A single histidine, the only one in the chain, sits on a strand of the target among small alanine and glycine residues. The target is the N-terminal domain-containing type 4 fimbrial biogenesis protein PilX from a Deltaproteobacteria bacterium, and the binder was a nanobody. All structures and binding effects were predicted rather than measured, and could be mistaken.

Target sequence: MTAIGLLSIVLLGTAVGADRATRFTEYSKTAATALTLVQDESEQLMAAAAGSAALAAGAHGDASNPITSTGAAGGTYTRTWTVTSNSPTAGLLSINVQVAWNLYGSDYNVNQVVIRCTSAC

Starting nanobody: QVQLQESGGGLVQPGGSLRLSCAASGSVEGIYNMGWYRQVPGKERELVATINSNGNPNFADSARGRFTISRGNAKNTVYLQMNNLKPEDTAVYYCWSITVGGTPEETWGQGTQVTVSS

Folding the sequences together gives this model.
């Protein structure tokens, strides 16, 4: 095996290793962003007035999806939430907030479930 | 599966108006956004307007102020009122919906032609 052949093998192995480390770092950044977006919406829903349209049973999503890391239009994150009335028991709403994104051809999501009173407790 | 049926396209003079309608059928319970995109041949499909299940709209800059979007009482129908139409609004208009899930699933209509010409 020539020195050029050994160098080529080392350069290819180094490039694969660097690519995988870069992809893991980017996943960590996007997952952290997604968690922040989930937490932001969860807080808004917990603070929403009783009878808000955002708290009606069923499926919901940001009007501006896909959103940026700050929630503005033109991003790569899809934020949705699903409201289940009388869950886990009568008088409560169970809300699952999700952010979904695609990174390097793979689909990811994070979820947070919050529970609040349907009206004043 | 969700299926989308558009109607209301056609030929109109500059300054005119059209109303597009789209009805969703099938597994509609998970739909959280509906709306309209348009495509001029040779260009990428572009956003016109969307509306979420809360009734909050989102408009492209080209549509803001001239177009309005609404959902019907059952929230399975979306309407796009287009006013003050211009020749650059000529395109195929597609109804679009998206459903909650681990991977949100988009659905597209067949498209309806809108032509603005004198």
């Amino acid at each position: 095996m020539t020195a050029i052949g050994l160098l080529s093998i080392v350069l290819l192995g180094t490039a694969v290793g660097a690519d995988r480390a870069t992809r893991f770092t980017e996943y960590s950044k996007t997952a952290a962003t997604a968690l922040t977006l989930v937490q932001d919406e969860s807080e808004q829903l917990m603070a929403a007035a009783a009878g808000s349209a955002a708290l009606a049973a069923g499926a919901h999503g940001d009007a501006s999806n896909p959103i940026t890391s700050t929630g503005a239009a033109g991003g790569t994150y899809t934020r949705t939430w699903t409201v289940t009335s009388n869950s886990p028991t009568a008088g409560l709403l169970s809300i699952n907030v999700q952010v979904a994104w695609n990174l390097y051809g793979s689909d990811y999501n994070v979820n947070q479930v919050v529970i609040r009173c349907t009206s004043a407790c | 599966q969700v299926q989308l049926q558009e109607s209301g396209g056609g030929l109109v003079q500059p300054g005119g108006s059209l109303r597009l309608s789209c009805a969703a059928s099938g597994s509609v319970e998970g739909i959280y956004n509906m709306g309209w995109y348009r495509q001029v041949p040779g260009k990428e499909r572009e956003l016109v307007a969307t509306i979420n299940s809360n009734g909050n709209p989102n408009f492209a800059d080209s549509a803001r102020g001239r177009f309005t979007i609404s959902r019907g009482n059952a929230k399975n129908t979306v309407y796009l009122q287009m006013n003050n139409l211009k020749p650059e609004d000529t395109a195929v208009y597609y109804c679009w919906s998206i459903t909650v899930g681990g991977t949100p699933e988009e659905t597209w209509g067949q498209g309806t032609q809108v032509t603005v010409s004198s």

Numbering is sequential along each chain, without an antibody scheme, and every replacement was in the binder. The starting design, which the modelling could not place reliably on the target, served as the current lead until a mutant outdid it.

The first mutant combined Y32W in CDR1 with P57I in CDR2. Neither original residue had dependable contacts. With the pair, the binder was predicted to bind less avidly, and the lead stayed. The mutant had no settled position either, so the larger ring and the loss of proline's rigidity could not be judged separately.

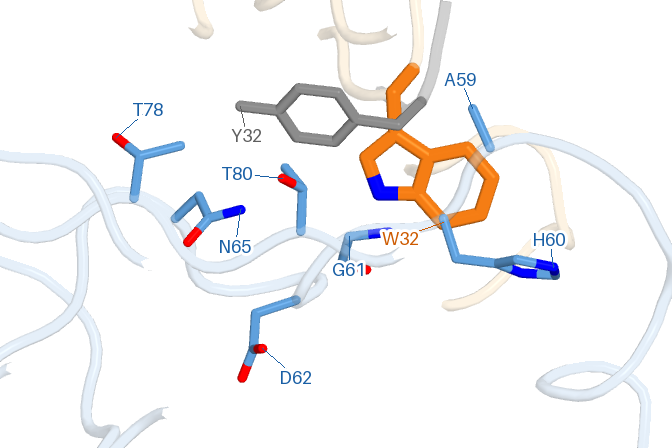
Y32W near target A59, H60, G61 and T80, with the old side chain gray, the new one orange and target residues blue. Each close-up shows one of several predicted models, with close polar atoms joined by dashes; some don't hold up in repeat predictions, and the text doesn't count them.

G101S added a small polar side chain to CDR3, at a glycine with no known partner. In predicted binding, the advantage went to the current lead. The mutant's placement was also uncertain, and no contact explained the decline.

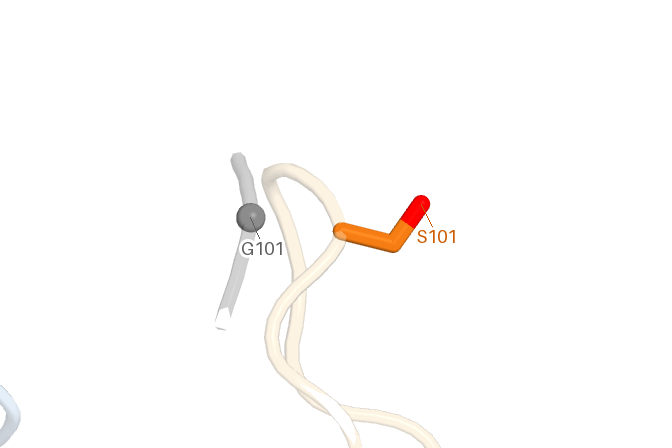
G101S, with no target residue near enough to draw.

Y32I and S53G came together, removing an aromatic ring from CDR1 and a hydroxyl from CDR2, neither with assignable contacts. The computed comparison came back about equivalent, and the pair was not kept. With both designs poorly placed, this said little about either side chain.

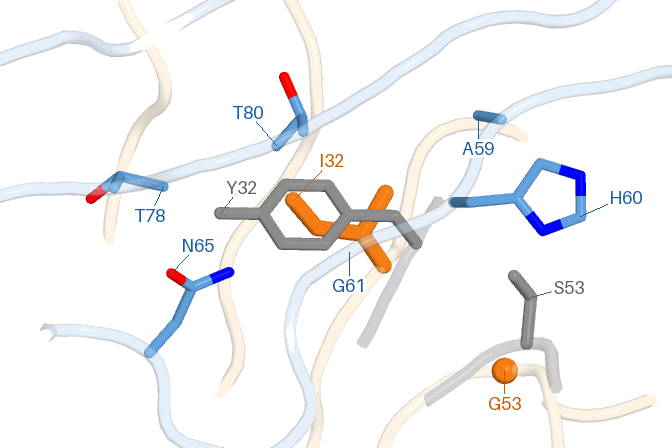
Y32I and S53G, with target A59, H60, G61, T78 and T80.

Y32F removed only the hydroxyl from the tyrosine, whose partners were still undefined. With it installed, the nanobody was expected to be an inferior binder, and it was set aside. No trustworthy interface emerged to show why.

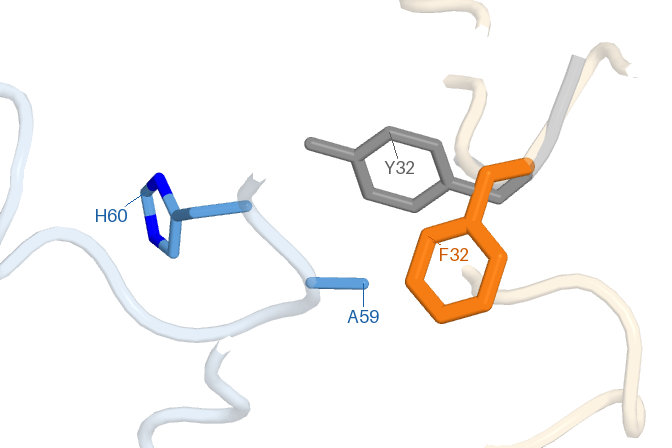
Y32F beside target A59 and H60, with the old binder laid onto the new pose.

N54R put a long, positive side chain in place of a CDR2 asparagine with no established contacts. The mutant was predicted to associate about as readily as the current lead, which was retained. The arginine brought no dependable docking.

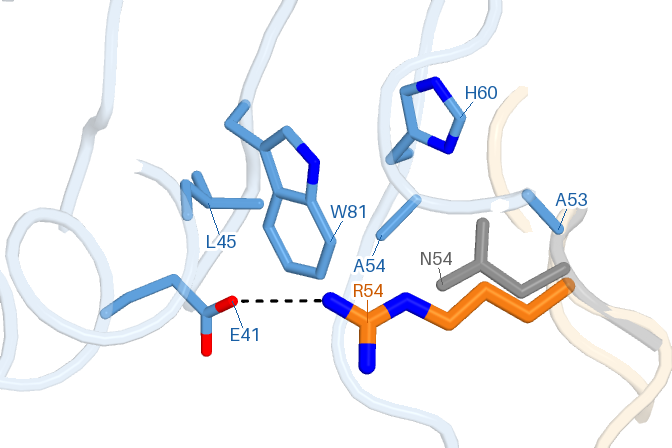
N54R, with target E41, L45, A53, A54, H60 and W81.

S53R tried arginine one position earlier, at a serine likewise without a known partner. Against the target, it made for a worse binder by prediction and was dropped. The complex remained too uncertain to offer a structural reason.

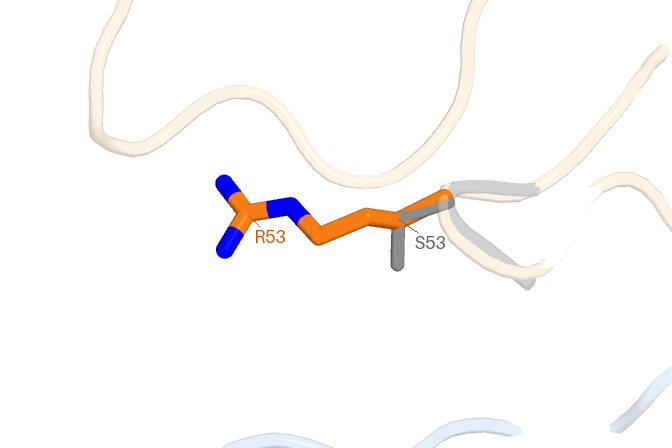
S53R, with the old binder laid onto the new pose and no target residue close enough to draw.

N54L exchanged the unplaced CDR2 asparagine for a hydrophobic residue of similar size. With it, the binder was predicted to bind more avidly, and this mutant became the current lead. A credible pose now appeared, with L54 resting against A53 and A54 on a target helix. Alanines offer only methyl groups to a visiting side chain, which probably suited leucine better than the polar asparagine or charged arginine.

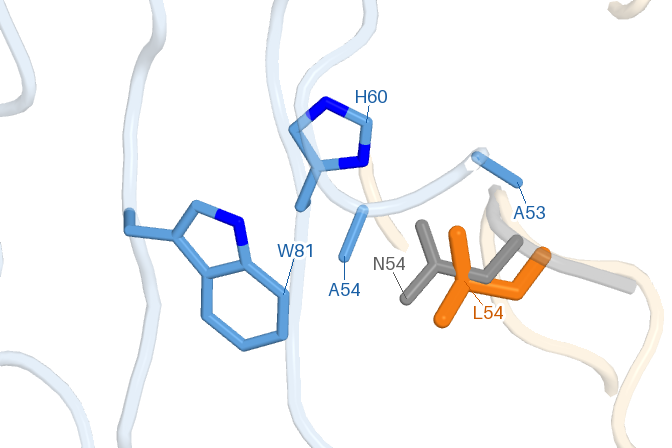
N54L, with target A53, A54, H60 and W81.

S53N enlarged the neighbouring serine, which in the new lead hydrogen-bonded to target H60. In predicted binding, the current lead won by a wide margin. The mutant no longer docked convincingly. Asparagine can also form hydrogen bonds, but its longer reach and bulkier amide may not have fitted a spacing suited to serine.

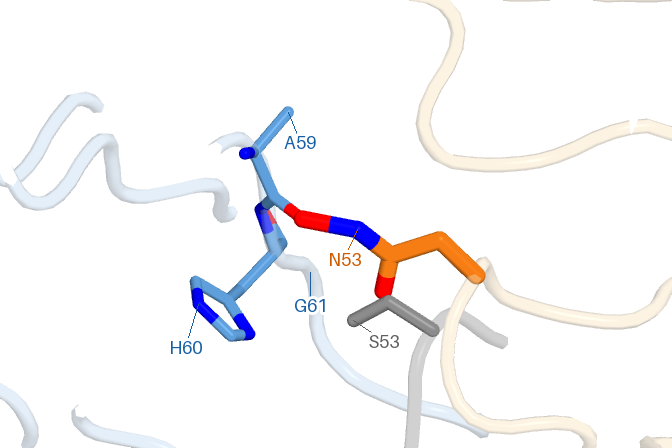
S53N, with target A59, H60 and G61.

P104R replaced a CDR3 proline that lay against the target's strand residues T78 and A100. The computed result was far worse, and proline stayed. The defined pose was lost. Proline both stiffens a loop and supplies a compact nonpolar surface, and a flexible, charged arginine probably did neither job.

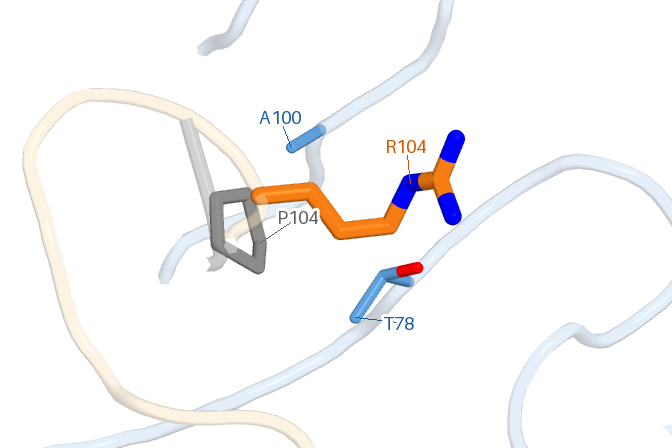
P104R, with target T78 and A100.

I31Y and Y32N changed adjacent CDR1 residues. I31 had only grazed target A59, whereas Y32 had spread across target A59, H60, G61, T78 and T80. With both installed, the nanobody was expected to be a far inferior binder, and they were discarded. No reliable arrangement remained. Losing the broad ring at 32 was a plausible cause, although added bulk at 31 could also have contributed.

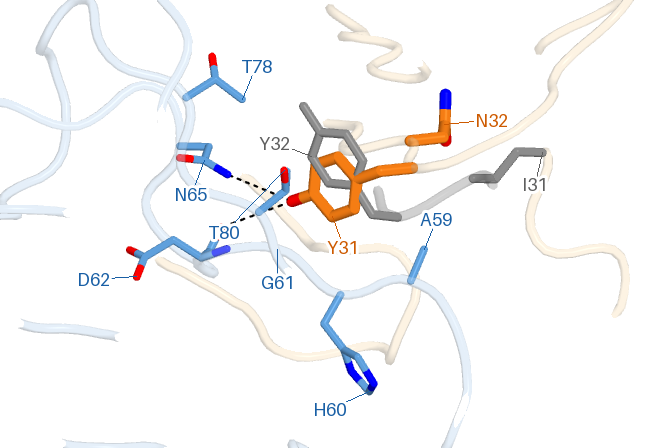
I31Y and Y32N, with target A59, H60, G61, T78 and T80.

I31V was paired with N52D. The isoleucine had just brushed target A59, while N52 in CDR2 had hydrogen-bonded to the backbone of target G61 and leaned on A63. The mutant was predicted to associate much less readily than the current lead and was not kept. Its position became uncertain. Aspartate lacks asparagine's hydrogen-bond donor and would have brought a negative charge near target D62, but the two replacements were not tested apart.

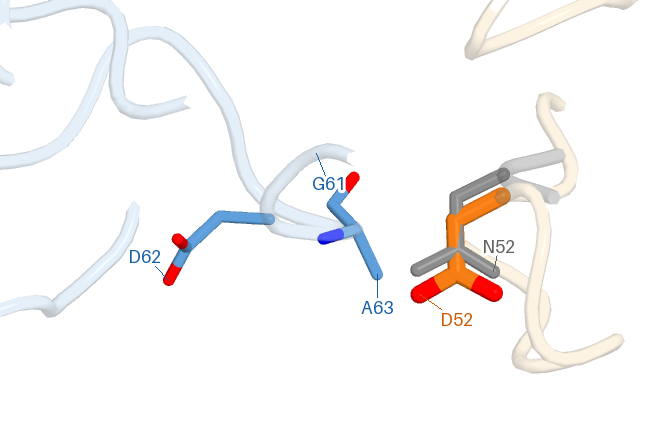
N52D, with target G61, D62 and A63.

Y32M, alone, put a flexible chain where the tyrosine had covered the target's A59 to G61 stretch and both T78 and T80. It made for a far worse predicted binder, so tyrosine stayed. The modelling could no longer seat the nanobody. Methionine is hydrophobic too, which suggested that this pose depended on the flat, rigid shape of a ring.

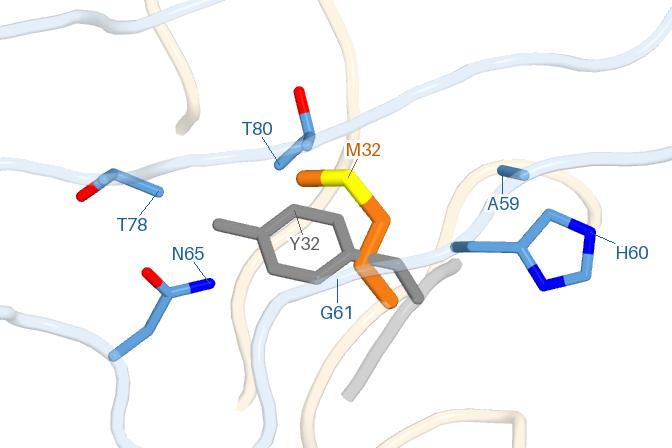
Y32M, with target A59, H60, G61, T78 and T80.

T50Q in CDR2 came with T103R in CDR3. T50 had scarcely reached target A63, and T103 had rested on target D107 and hydrogen-bonded to it. With the pair, the binder was predicted to bind far more avidly, and both were carried into a new lead. Q50 hydrogen-bonded to the backbone of A63 and N65 in a target loop, while R103 lay against D107 and formed a salt bridge with it. Glutamine apparently spanned a gap too wide for threonine, and arginine complemented the acid's charge. How the gain divided between them was unknown.

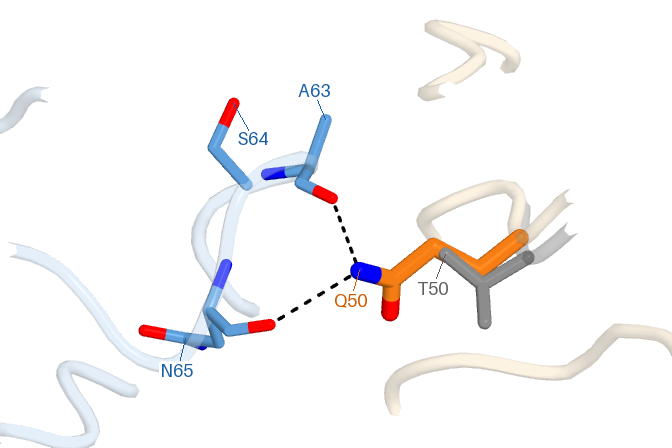
T50Q, with target A63, S64 and N65.

Y32F was then made in this background, where the tyrosine touched target A59, H60, G61 and T80. In predicted binding, the advantage went to the mutant, which became the current lead. Phenylalanine kept those contacts and also met target T78. Without the hydroxyl, the ring may have settled more closely onto the strands. The same replacement had been unfavorable in the starting design, so its benefit seemed to depend on the interface built since.

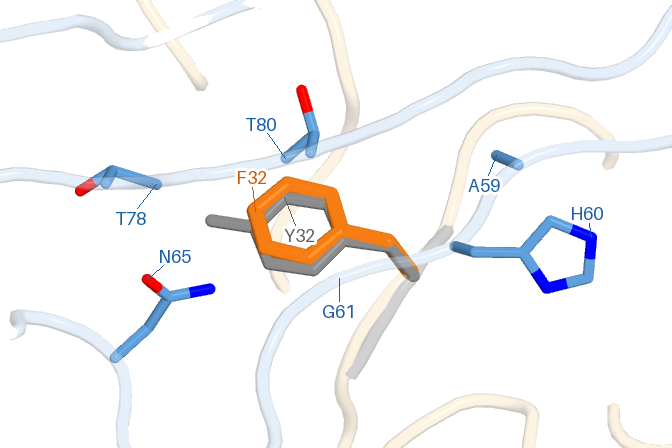
Y32F, with target A59, H60, G61, T78 and T80.

G101Y placed a large ring at a CDR3 glycine that had made only glancing contact with target Q98. The computed outcome was far worse, and glycine was retained. The tyrosine found no lasting partner, and its neighbours suffered: binder V100 left target A59, and binder G102 lost its backbone hydrogen bond to target N109. Glycine probably allowed a loop shape that side chains disturbed, which would also fit the earlier decline with serine.

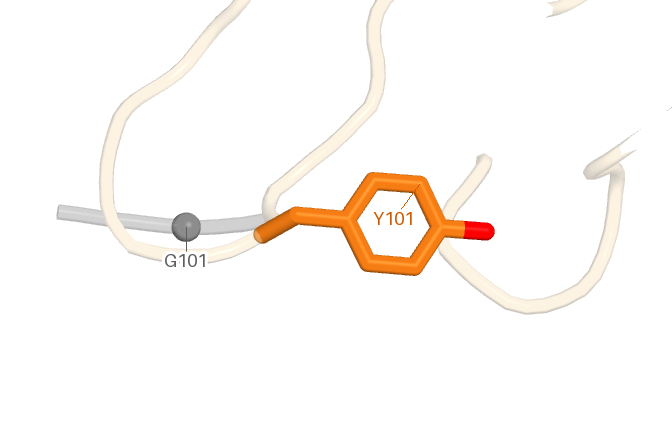
G101Y, with no target residue within drawing distance.

N52M removed the amide that hydrogen-bonded to the backbone of target G61 and sat against A63. With it installed, the nanobody was expected to be a much poorer binder, and the lead was unchanged. No convincing complex formed. Methionine could not replace that hydrogen bond, and together with the aspartate mutant, this pointed to a need for a short, neutral polar group.

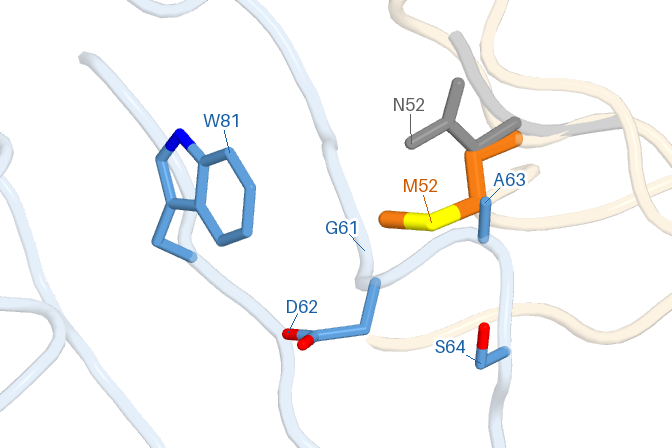
N52M, with the mutant laid onto the earlier design's pose near target G61, D62, A63 and S64.

S53F put an aromatic ring at the serine that both touched target H60 and hydrogen-bonded to it. The mutant was predicted to associate far less readily than the current lead and was rejected. Its docking became unreliable. Phenylalanine gave up the hydroxyl and probably crowded the histidine, in keeping with the poorer predictions for asparagine and arginine, both also larger than serine.

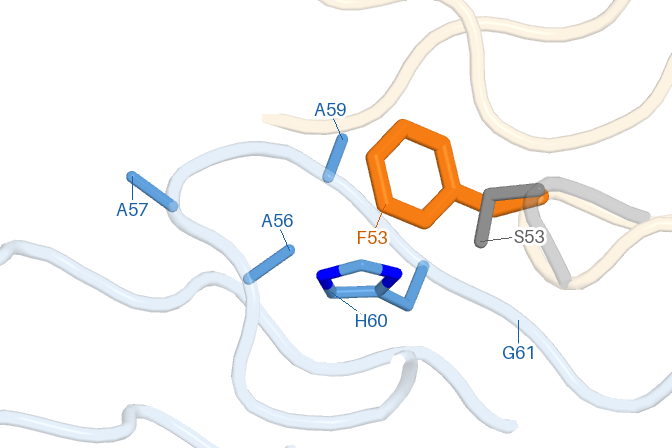
S53F, with the mutant laid onto the earlier design's pose near target A59, H60 and G61.

The best design overall carried Y32F, T50Q, N54L and T103R. It was predicted to bind far better than the start, with a confidently modelled interface.

Final nanobody: QVQLQESGGGLVQPGGSLRLSCAASGSVEGIFNMGWYRQVPGKERELVAQINSLGNPNFADSARGRFTISRGNAKNTVYLQMNNLKPEDTAVYYCWSITVGGRPEETWGQGTQVTVSS

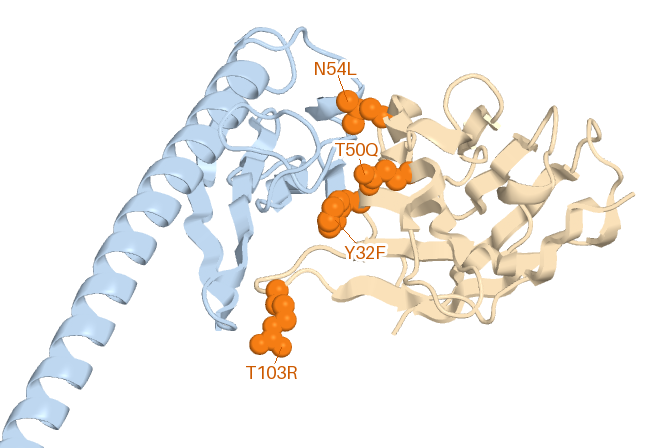
The whole final complex, with the target pale blue, the binder pale orange and side chains that differ from the start as orange spheres.

The predictions favored a binder that surrounded target H60 with three kinds of side chain: a flat phenylalanine at 32, also covering target A59, G61, T78 and T80; a small serine at 53 to hydrogen-bond with the histidine; and a hydrophobic leucine at 54, touching both the histidine and the helical alanines. Along the target's G61 to N65 stretch, they favored neutral amides. Binder N52 and Q50 bonded to the backbone there, supported by two positions never varied, N33 at the backbone of target D62 and N58 against target S64.

In CDR3, the favored design set V100 against target A59 and T80, kept G101 and G102 for loop shape and the backbone bond to target N109, and held P104 on target T78 and A100. It met target D107 with arginine at 103, though that was tested only alongside Q50. The predictions argued against bulk at binder positions 53 and 101, giving up the ring at 32 or the amide at 52 once the pose had formed, and trading the proline at 104 for a long, charged side chain.